# Nanobody mutations against Persephonella marina acyl carrier protein

The target is acyl carrier protein from Persephonella marina: MEERIKEIIADQLGIDVEQIKPESKFVDDLGADSLDVVELIMAFEEEFDVEIPDEDAEKIQTVGDVINYIKEKKGE

Starting nanobody, numbered sequentially along the chain: QVQLVESGGGLVQPRGSLRLSCAASGFTSKPLLTSWYRQAPGKEREMVSTIDSIYGLKNYSDSVKGRFTISRDNAKNTVYLHMNSLKPEDTAVYYCNALSRRENPWGQGTQVTVSS

A model of the two together, with the target as the first chain:
């Protein structure tokens, strides 16, 4: 799960997966722009078959935030 | 009906200003990203600016940075493009595009002409 999340992020942002850490912020640290953010949210929803409402999405700022969100929605 | 309506285009003198509006209606899913593109005669359509609804991030092409500003009025479901310091090379038809989870429509375009 976490490895797949990192792969999706690396592919969308055009960065090395080794740069991605749980504390990495999508915008401030990884350089995501407005299109990147939208496409990442939609890619996570599709890959993991979850819904990420806009209210929840705006609170997801780090890689760790998205990992925890998906883990809670899928496996608890 | 899903619809994007651009307005605010016109003829303006160099170094002048215009404000374009993109009004959205009829979406079944709220737009996540709204973009302005432009197309000059004989050229490909190019991105001008984008704004997302999640973080409110704004992005600009290099050709308009520092001169154009994108903004969103959620109460009116409208995105604006404030164009300042206009140049003859900004002459184009300006189109808005919206991306939601279910729809990705284009507007009909609004002509901006900067006279030399």
């Amino acid at each position: 799960m976490e490895e797949r999340i990192k792969e999706i992020i690396a592919d969308q942002l055009g960065i090395d997966v080794e740069q991605i850490k749980p504390e990495s912020k999508f915008v401030d640290d990884l350089g995501a722009d407005s299109l990147d953010v939208v496409e990442l949210i939609m890619a996570f929803e599709e890959e993991f078959d979850v819904e990420i409402p806009d209210e929840d999405a705006e609170k997801i700022q780090t890689v760790g935030d998205v990992i925890n969100y998906i883990k809670e929605k899928k496996g608890e | 009906q899903v619809q994007l309506v651009e307005s605010g285009g016109g003829l303006v003198q160099p170094r002048g200003s215009l404000r374009l509006s993109c009004a959205a209606s009829g979406f079944t899913s709220k737009p996540l990203l709204t973009s302005w593109y432009r197309q000059a005669p004989g050229k490909e359509r190019e991105m001008v600016s984008t704004i997302d609804s999640i973080y409110g991030l704004k992005n600009y092409s290099d050709s308009v940075k520092g001169r154009f500003t994108i903004s969103r009025d959620n109460a009116k479901n409208t995105v604006y493009l404030h164009m300042n310091s206009l140049k003859p090379e900004d002459t184009a038809v300006y189109y808005c595009n919206a991306l939601s989870r279910r729809e990705n429509p284009w507007g009909q375009g609004t002509q901006v002409t900067v006279s030399s």

All structures and binding effects here are computed predictions, not measurements.

## Mutant 1

The starting nanobody, the first parent sequence, receives serine in place of Lys30, isoleucine in place of Leu57, tyrosine in place of Arg102 and threonine in place of Asn104. Only Leu57 has steady contacts, with target Val27, Asp33 and Ser34.

Set against the parent sequence, the mutant's predicted affinity comes out behind. Ile57 trades target Asp33 for Val37, and binder Leu33 loses target Val38, which binder Ile54 and Leu99 pick up. This rearranged packing may fit less well, though the other three mutations could contribute.

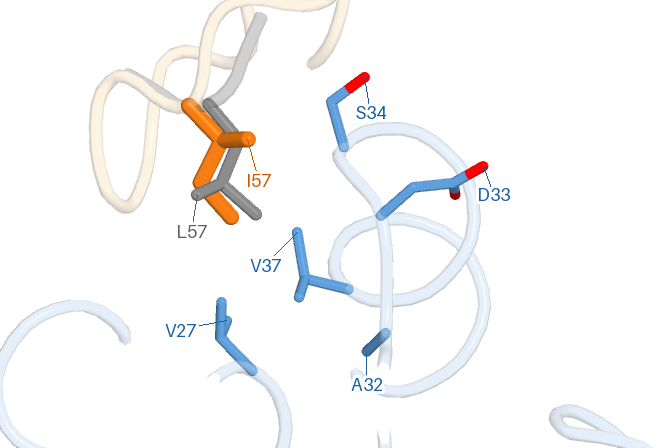
Isoleucine (orange) in place of Leu57 (gray), with target Val27, Asp33, Ser34 and Val37 (blue). Dashes in these pictures mark polar contacts in a single prediction; the discussion ignores those that don't recur across predictions.

## Mutant 2

This mutant has phenylalanine in place of Lys30, histidine in place of Pro31, and threonine in place of both Ser53 and Lys58. Ser53 grazes target Asp54, and the others make no lasting contact.

The predicted affinity trails that of the parent sequence by a wide margin. No reliable bound structure emerges, and the sparse original contacts do not explain why.

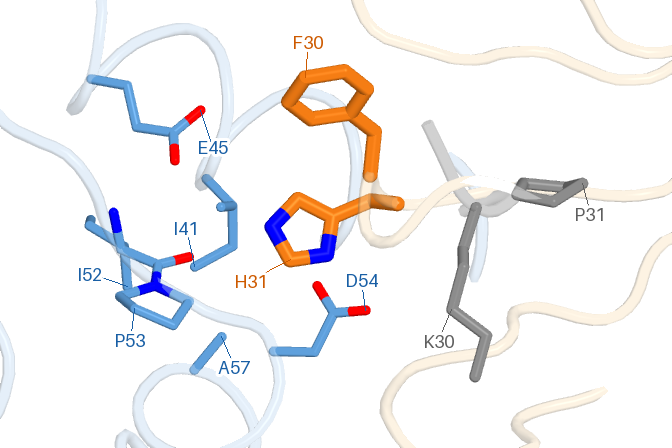
Histidine in place of Pro31 and phenylalanine in place of Lys30, overlaid on the parent pose near target Glu45, Ile52 and Asp54.

## Mutant 3

The mutations are tyrosine in place of Leu32, lysine in place of Ile54, glycine in place of Tyr55 and arginine in place of Asn59. Leu32 touches target Val38 and Met42, and Ile54 touches target Ala57 and Glu58. Tyr55 hydrogen-bonds to the target's Ile60 backbone, and Asn59 to target Ser34.

The prediction reads as a large loss in affinity. The complex cannot be modelled with confidence, plausibly because four contacting side chains change at once.

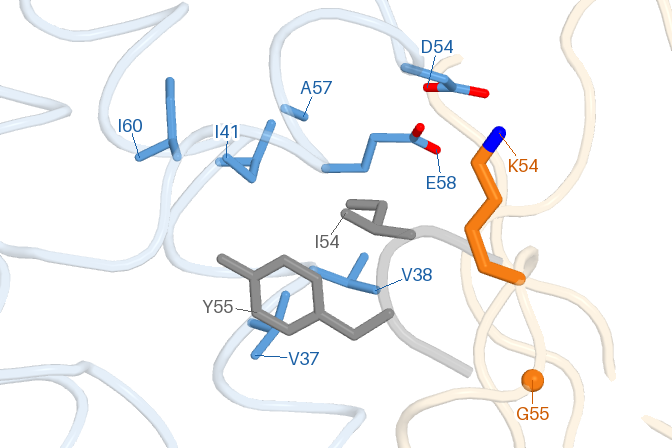
Glycine in place of Tyr55 and lysine in place of Ile54, overlaid on the parent pose near target Val37, Ala57, Glu58 and Ile60.

## Mutant 4

Here the binder has valine in place of Leu32, tyrosine in place of Leu33, arginine in place of Ser53 and glycine in place of Leu57. Together the leucines cover target Val27, Ser34, Leu35, Val38 and Met42, while Ser53 skims target Asp54.

As a result of these mutations, predicted affinity decreases sharply. The binding geometry is uncertain, but reshaping three leucines probably disrupts the fit to this largely hydrophobic surface.

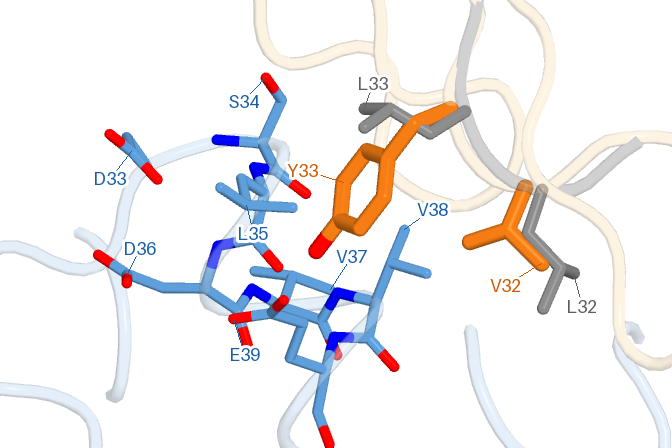
Tyrosine in place of Leu33 and valine in place of Leu32, overlaid on the parent pose near target Ser34, Leu35 and Val38.

## Mutant 5

This mutant carries tyrosine in place of Asn59 and serine in place of Arg101. Asn59 hydrogen-bonds to target Ser34. Arg101 forms salt bridges with target Glu45 and Asp54 and a hydrogen bond to the target's Ile52 backbone.

The predicted effect on binding is a large reduction, and no dependable pose results. Serine has neither the charge nor the reach to bridge the acidic residues, a likely cost, although Tyr59 may also matter.

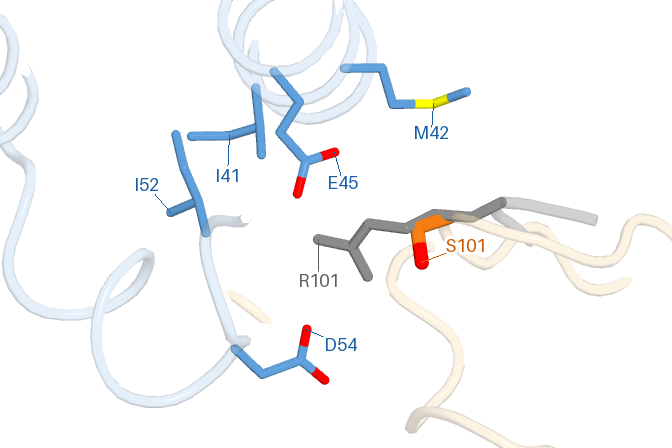
Serine in place of Arg101, with target Glu45, Ile52 and Asp54.

## Mutant 6

The binder takes serine in place of Thr28, alanine in place of Asp52, isoleucine in place of Leu57 and proline in place of Lys58. Asp52 rests against target Ser34, and Leu57 against target Val27, Asp33 and Ser34. The other two lack steady contacts.

In predicted affinity, the mutant comes out behind the parent sequence. Ala52 and Ile57 each touch only target Ser34. Binder Ser53 gains a hydrogen bond to target Asp54, but Arg101 loses its salt bridge there, and Asn59 releases the target's Ser34 backbone. These losses and the thinner packing may explain the decline.

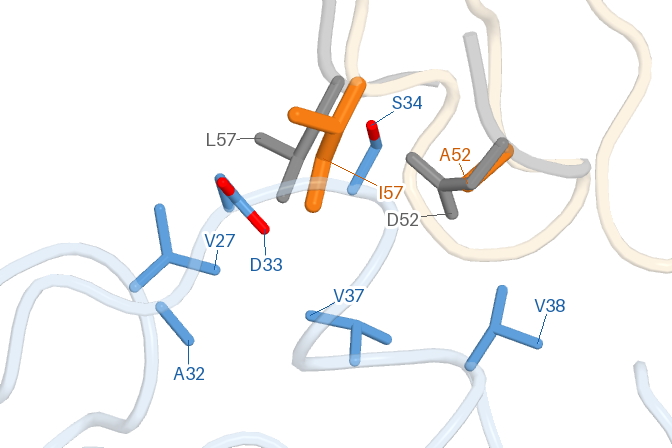
Isoleucine in place of Leu57 and alanine in place of Asp52, with target Val27, Asp33 and Ser34.

## Mutant 7

Threonine goes in place of both Asp52 and Tyr55. Asp52 touches target Ser34, while Tyr55 lies against target Val27, Val37 and Glu58 and hydrogen-bonds to the Ile60 backbone.

The modelled affinity conferred by the pair trails that of the parent sequence. Thr52 adds contact with target Val38, but Thr55 only brushes target Glu58. Threonine is probably too short to replace the tyrosine's packing and hydrogen bond.

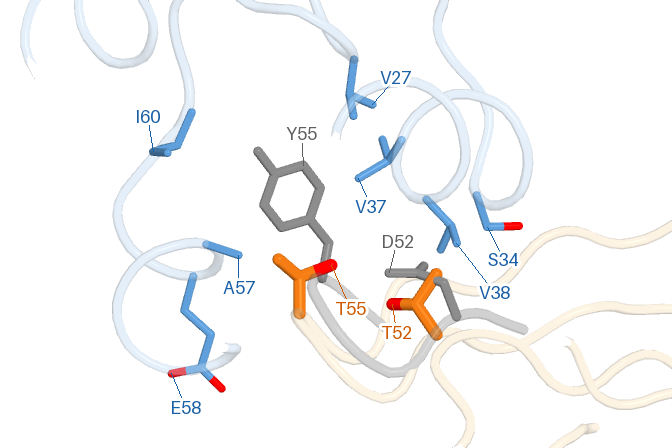
Threonine in place of both Tyr55 and Asp52, with target Ser34, Val38, Glu58 and Ile60.

## Mutant 8

The mutations are serine in place of both Thr50 and Ile51, glutamine in place of Leu57 and methionine in place of Asn59. All four original residues sit near target Ser34, to which Thr50 and Asn59 hydrogen-bond.

The prediction points to a loss in affinity. Ser50 and Met59 make no such bonds, although binder Asp52 gains one, and Gln57 retains only target Val27. A looser fit around target Ser34 is a plausible cause.

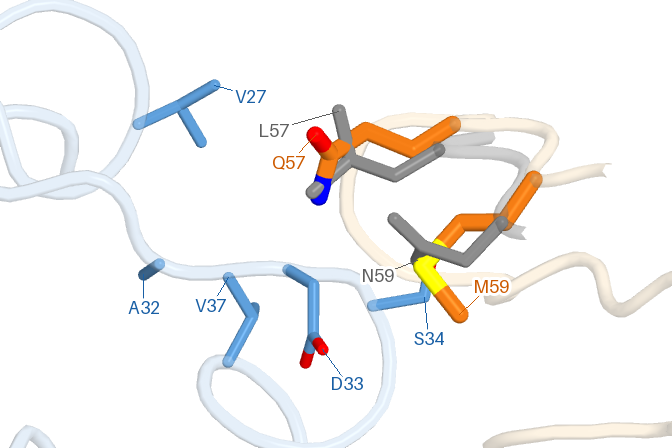
Glutamine in place of Leu57 and methionine in place of Asn59, with target Val27, Asp33 and Ser34.

## Mutant 9

This mutant has proline in place of Leu33 and glutamine in place of Ser53. Leu33 nestles against target Ser34, Leu35 and Val38, and Ser53 lightly contacts target Asp54.

With these mutations, expected affinity decreases steeply, and the binder has no well-defined placement. Proline removes the leucine's reach and constrains the backbone, so it may distort CDR1, but its effect is not separated from the glutamine's.

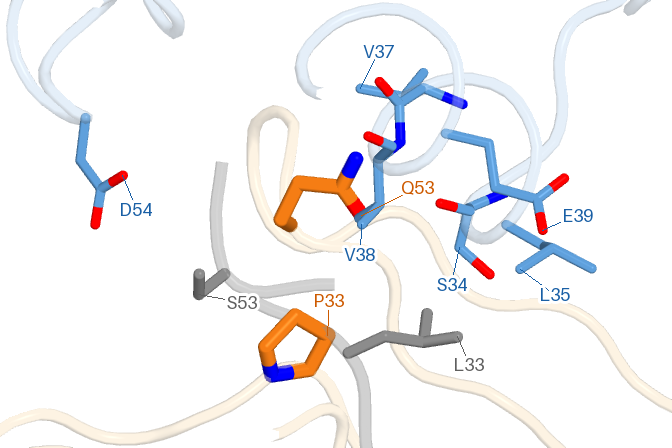
Proline in place of Leu33 and glutamine in place of Ser53, overlaid on the parent pose near target Leu35, Val38 and Asp54.

## Mutant 10

Glutamine in place of Ser53 now accompanies tyrosine in place of Arg101. Ser53 sits at the edge of target Asp54, while Arg101 pairs with target Glu45 and Asp54.

Judged against the parent sequence, the computed effect on binding is a large reduction. No trustworthy complex is obtained. Losing a positive charge beside the acidic patch would fit mutant 5 as well, but Gln53 is shared with mutant 9 and remains suspect.

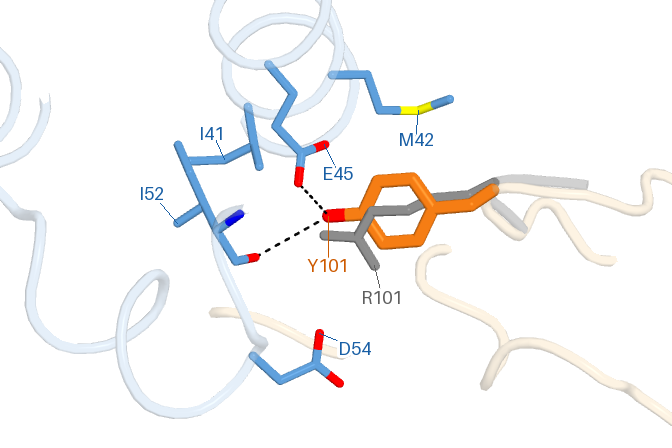
Tyrosine in place of Arg101, with target Glu45, Ile52 and Asp54.

## Mutant 11

The binder receives arginine in place of Leu32 and aspartate in place of Thr50. Leu32 lies against target Val38 and Met42, and Thr50 hydrogen-bonds to target Ser34.

The mutant's predicted affinity comes out ahead, and it becomes the parent sequence. Arg32 keeps target Val38, forms salt bridges with target Glu45 and Asp54, and hydrogen-bonds to the target's Ile52 backbone. Asp50 maintains the bond to target Ser34, while binder Asn59 loses its contacts and Leu57 gains target Val37. Arginine probably suits this spot because its aliphatic stem covers hydrophobic surface while its charged tip reaches the acids, though neither mutation is tested alone.

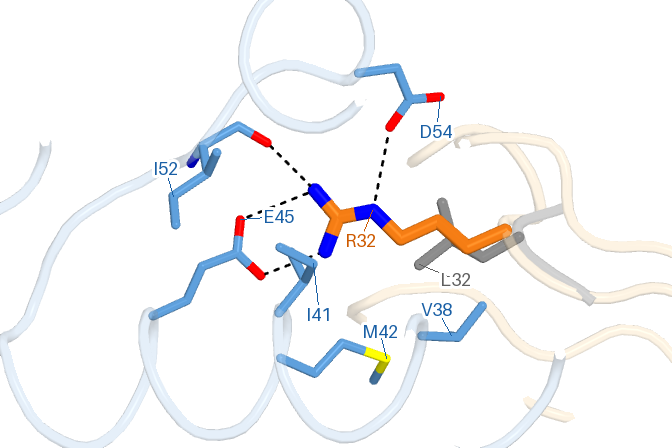
Arginine in place of Leu32, with target Val38, Glu45, Ile52 and Asp54.

## Mutant 12

This mutant has leucine in place of Arg32, threonine in place of both Asp50 and Lys58, and tyrosine in place of Arg102. Arg32 bridges target Glu45 and Asp54, and Asp50 bonds to target Ser34. The other two have no stable partners.

Its predicted affinity trails that of the parent sequence. Leu32 returns to target Val38 and Met42, and binder Asn59 and Arg101 recover their starting hydrogen bonds. These apparently do not make up for Arg32's salt bridges.

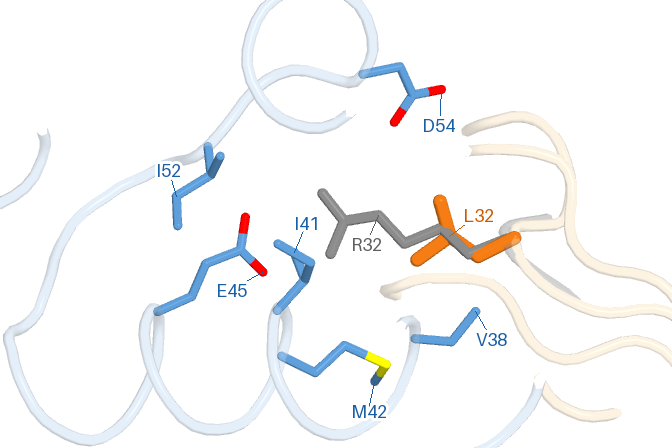
Leucine in place of Arg32, with target Val38, Met42, Glu45 and Asp54.

## Mutant 13

The mutations are isoleucine in place of Pro31, alanine in place of Asp52, lysine in place of Ser53 and valine in place of Ile54. Pro31 has no steady contact, Asp52 touches target Ser34, and Ser53 grazes target Asp54. Ile54 sits against target Val38, Ile41, Ala57 and Glu58.

The prediction reads as a gain in affinity, and all four mutations join the parent sequence. Lys53 forms a salt bridge with target Asp54, and Val54 settles against target Val37 and Ala57, while Ala52 and Ile31 make little or no contact. Binder Tyr55 exchanges target Val37 for Gln61 and gains a backbone hydrogen bond to target Glu58, while Arg101 loses its salt bridge to target Glu45. The new charge pair is a likely contributor, but the credit cannot be divided.

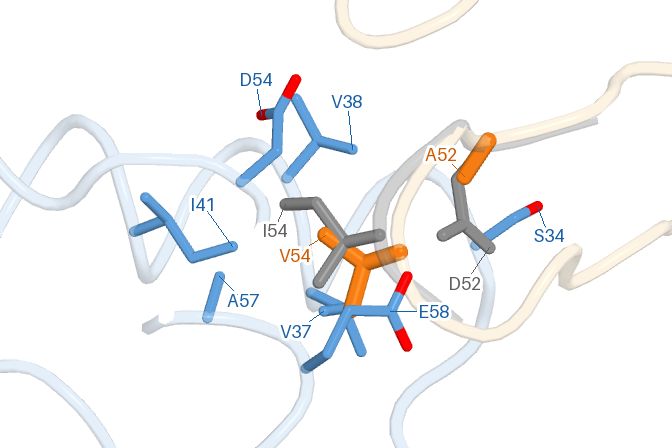
Valine in place of Ile54 and alanine in place of Asp52, with target Ser34, Val37, Val38 and Ala57.

## Mutant 14

Here leucine goes in place of Tyr55 and serine in place of Leu57. Tyr55 engages target Glu58, Gln61 and the Ile60 backbone, and Leu57 covers target Val27, Ser34 and Val37.

As a result, modelled affinity decreases greatly, with no convincing bound arrangement. Leucine lacks tyrosine's hydroxyl and serine offers little hydrophobic surface, so CDR2 probably loses two anchors together.

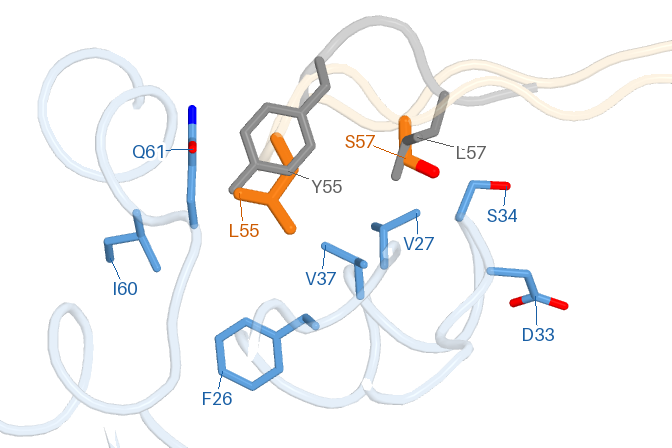
Leucine in place of Tyr55 and serine in place of Leu57, with target Val27, Val37, Ile60 and Gln61.

## Mutant 15

The binder takes leucine in place of Arg32, threonine in place of Asp50, serine in place of Lys53 and arginine in place of Leu99. Arg32 and Lys53 pair with target Glu45 and Asp54, respectively. Asp50 bonds to target Ser34, and Leu99 touches target Val38 and Met42.

The predicted effect on binding is a large reduction. Both salt bridges disappear, although Thr50 and Ser53 make hydrogen bonds. Arg99 pairs with target Glu39 but leaves Val38, and binder Lys30 pairs with target Asp54. These new salt bridges seem unable to compensate, suggesting that the placement of charge matters.

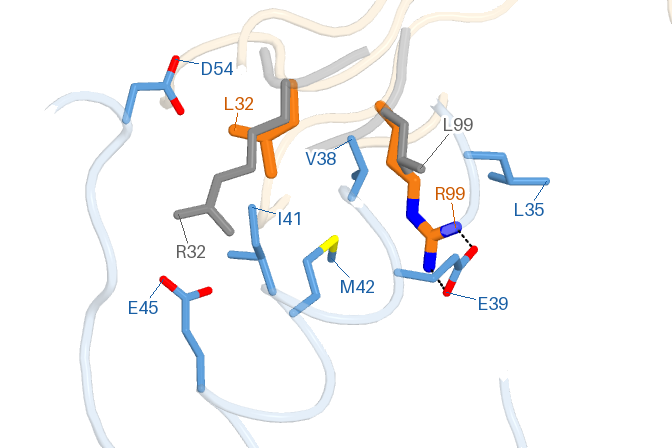
Leucine in place of Arg32 and arginine in place of Leu99, with target Val38, Glu39, Met42 and Glu45.

## Mutant 16

This mutant carries phenylalanine in place of Arg32, aspartate in place of Ala52, and isoleucine in place of both Val54 and Leu57. Arg32 contacts target Val38, Glu45 and the Ile52 backbone. Ala52 skims target Ser34 and Val38, while Val54 and Leu57 share target Val37.

Set against the parent sequence, its computed affinity comes out far behind. Phe32 rests on target Val38 and Met42, and the other three positions broaden their packing. The extra contact probably cannot replace arginine's polar bonds, and Asp52 adds negative charge near an acidic surface.

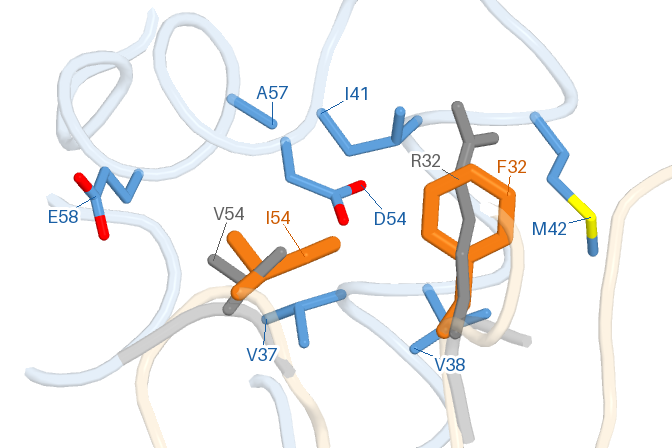
Phenylalanine in place of Arg32 and isoleucine in place of Val54, with target Val38, Ile41, Met42 and Ala57.

## Mutant 17

The mutations are glutamate in place of Ser29, glutamine in place of Ala52, tryptophan in place of Tyr55 and methionine in place of Leu99. Ser29 and Ala52 make only glancing contacts. Tyr55 hydrogen-bonds with target Glu58 and Ile60, and Leu99 covers target Val38 and Met42.

The expected affinity trails far behind that of the parent sequence. Trp55 gives up those bonds, instead meeting target Val37 and Ile41 and bonding to the Ala57 backbone. Gln52 bonds to the target's Ser34 backbone, and Met99 swaps target Val38 for Leu35. The relocated ring may be costly, as may repulsion between Glu29 and nearby target Asp54.

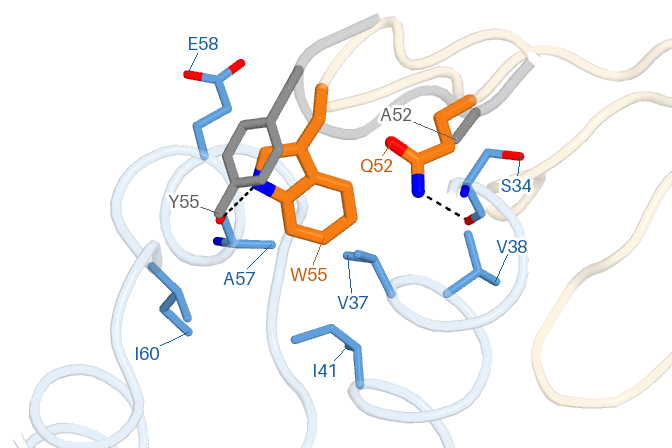
Tryptophan in place of Tyr55 and glutamine in place of Ala52, with target Ser34, Val37, Ile41, Ala57 and Ile60.

## Mutant 18

Phenylalanine goes in place of Leu33 and glycine in place of Asp50. Leu33 touches target Ser34, Leu35 and Val38, and Asp50 hydrogen-bonds to target Ser34.

The prediction points to a large loss in affinity. Phe33 keeps the same partners, but Gly50 loses the hydrogen bond. Binder Asn59 regains a bond to target Ser34, while Leu57 slips off target Val27. The missing aspartate, glycine's flexibility or the ring's bulk could each be responsible.

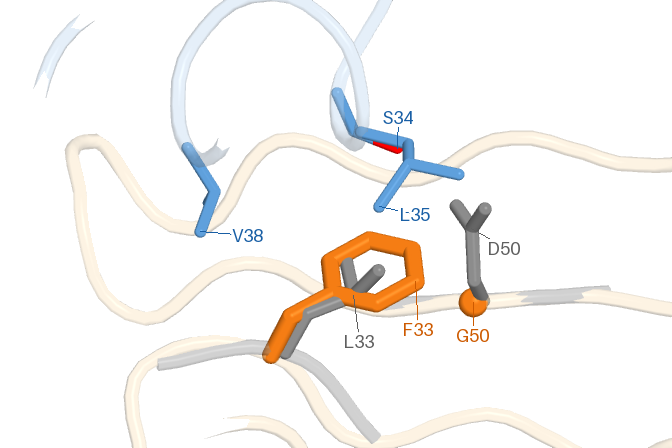
Phenylalanine in place of Leu33 and glycine in place of Asp50, with target Ser34, Leu35 and Val38.

## What the predictions favor

The best design is mutant 13, predicted to bind far better than the starting nanobody. It carries Ile31, Arg32, Asp50, Ala52, Lys53 and Val54.

Final sequence: QVQLVESGGGLVQPRGSLRLSCAASGFTSKIRLTSWYRQAPGKEREMVSDIAKVYGLKNYSDSVKGRFTISRDNAKNTVYLHMNSLKPEDTAVYYCNALSRRENPWGQGTQVTVSS

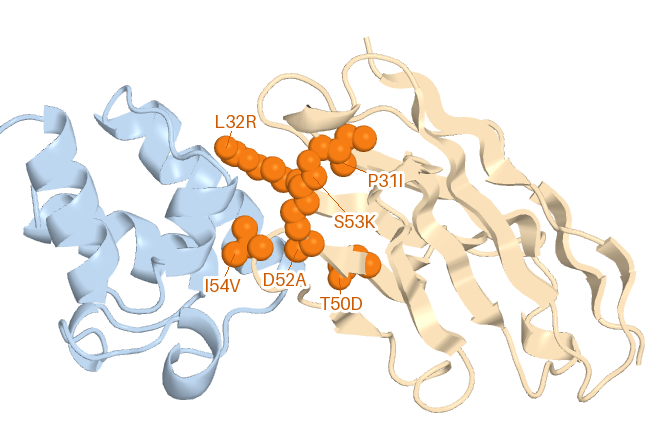
The whole final complex, with the target pale blue, the binder pale orange and the side chains that differ from the start as orange spheres.

The predictions favor long, positive side chains facing target Glu45 and Asp54: arginine at binder position 32 and lysine at 53, with Arg101 retained. Over the hydrophobic surface of target Val27, Leu35, Val37, Val38 and Met42, they favor leucines at binder positions 33, 57 and 99 and a compact aliphatic residue at 54. They also favor tyrosine at 55, reaching the target's Ile60 backbone, and a hydrogen-bonding residue such as aspartate at 50, facing target Ser34.

Because every mutant combines several mutations, these preferences are inferences. On that basis, the predictions argue against removing the charges at binder positions 32 and 101, replacing Tyr55, putting proline or an aromatic ring at 33, or making 57 small or polar. Extra packing is not favored when it comes at the expense of well-placed salt bridges and backbone hydrogen bonds.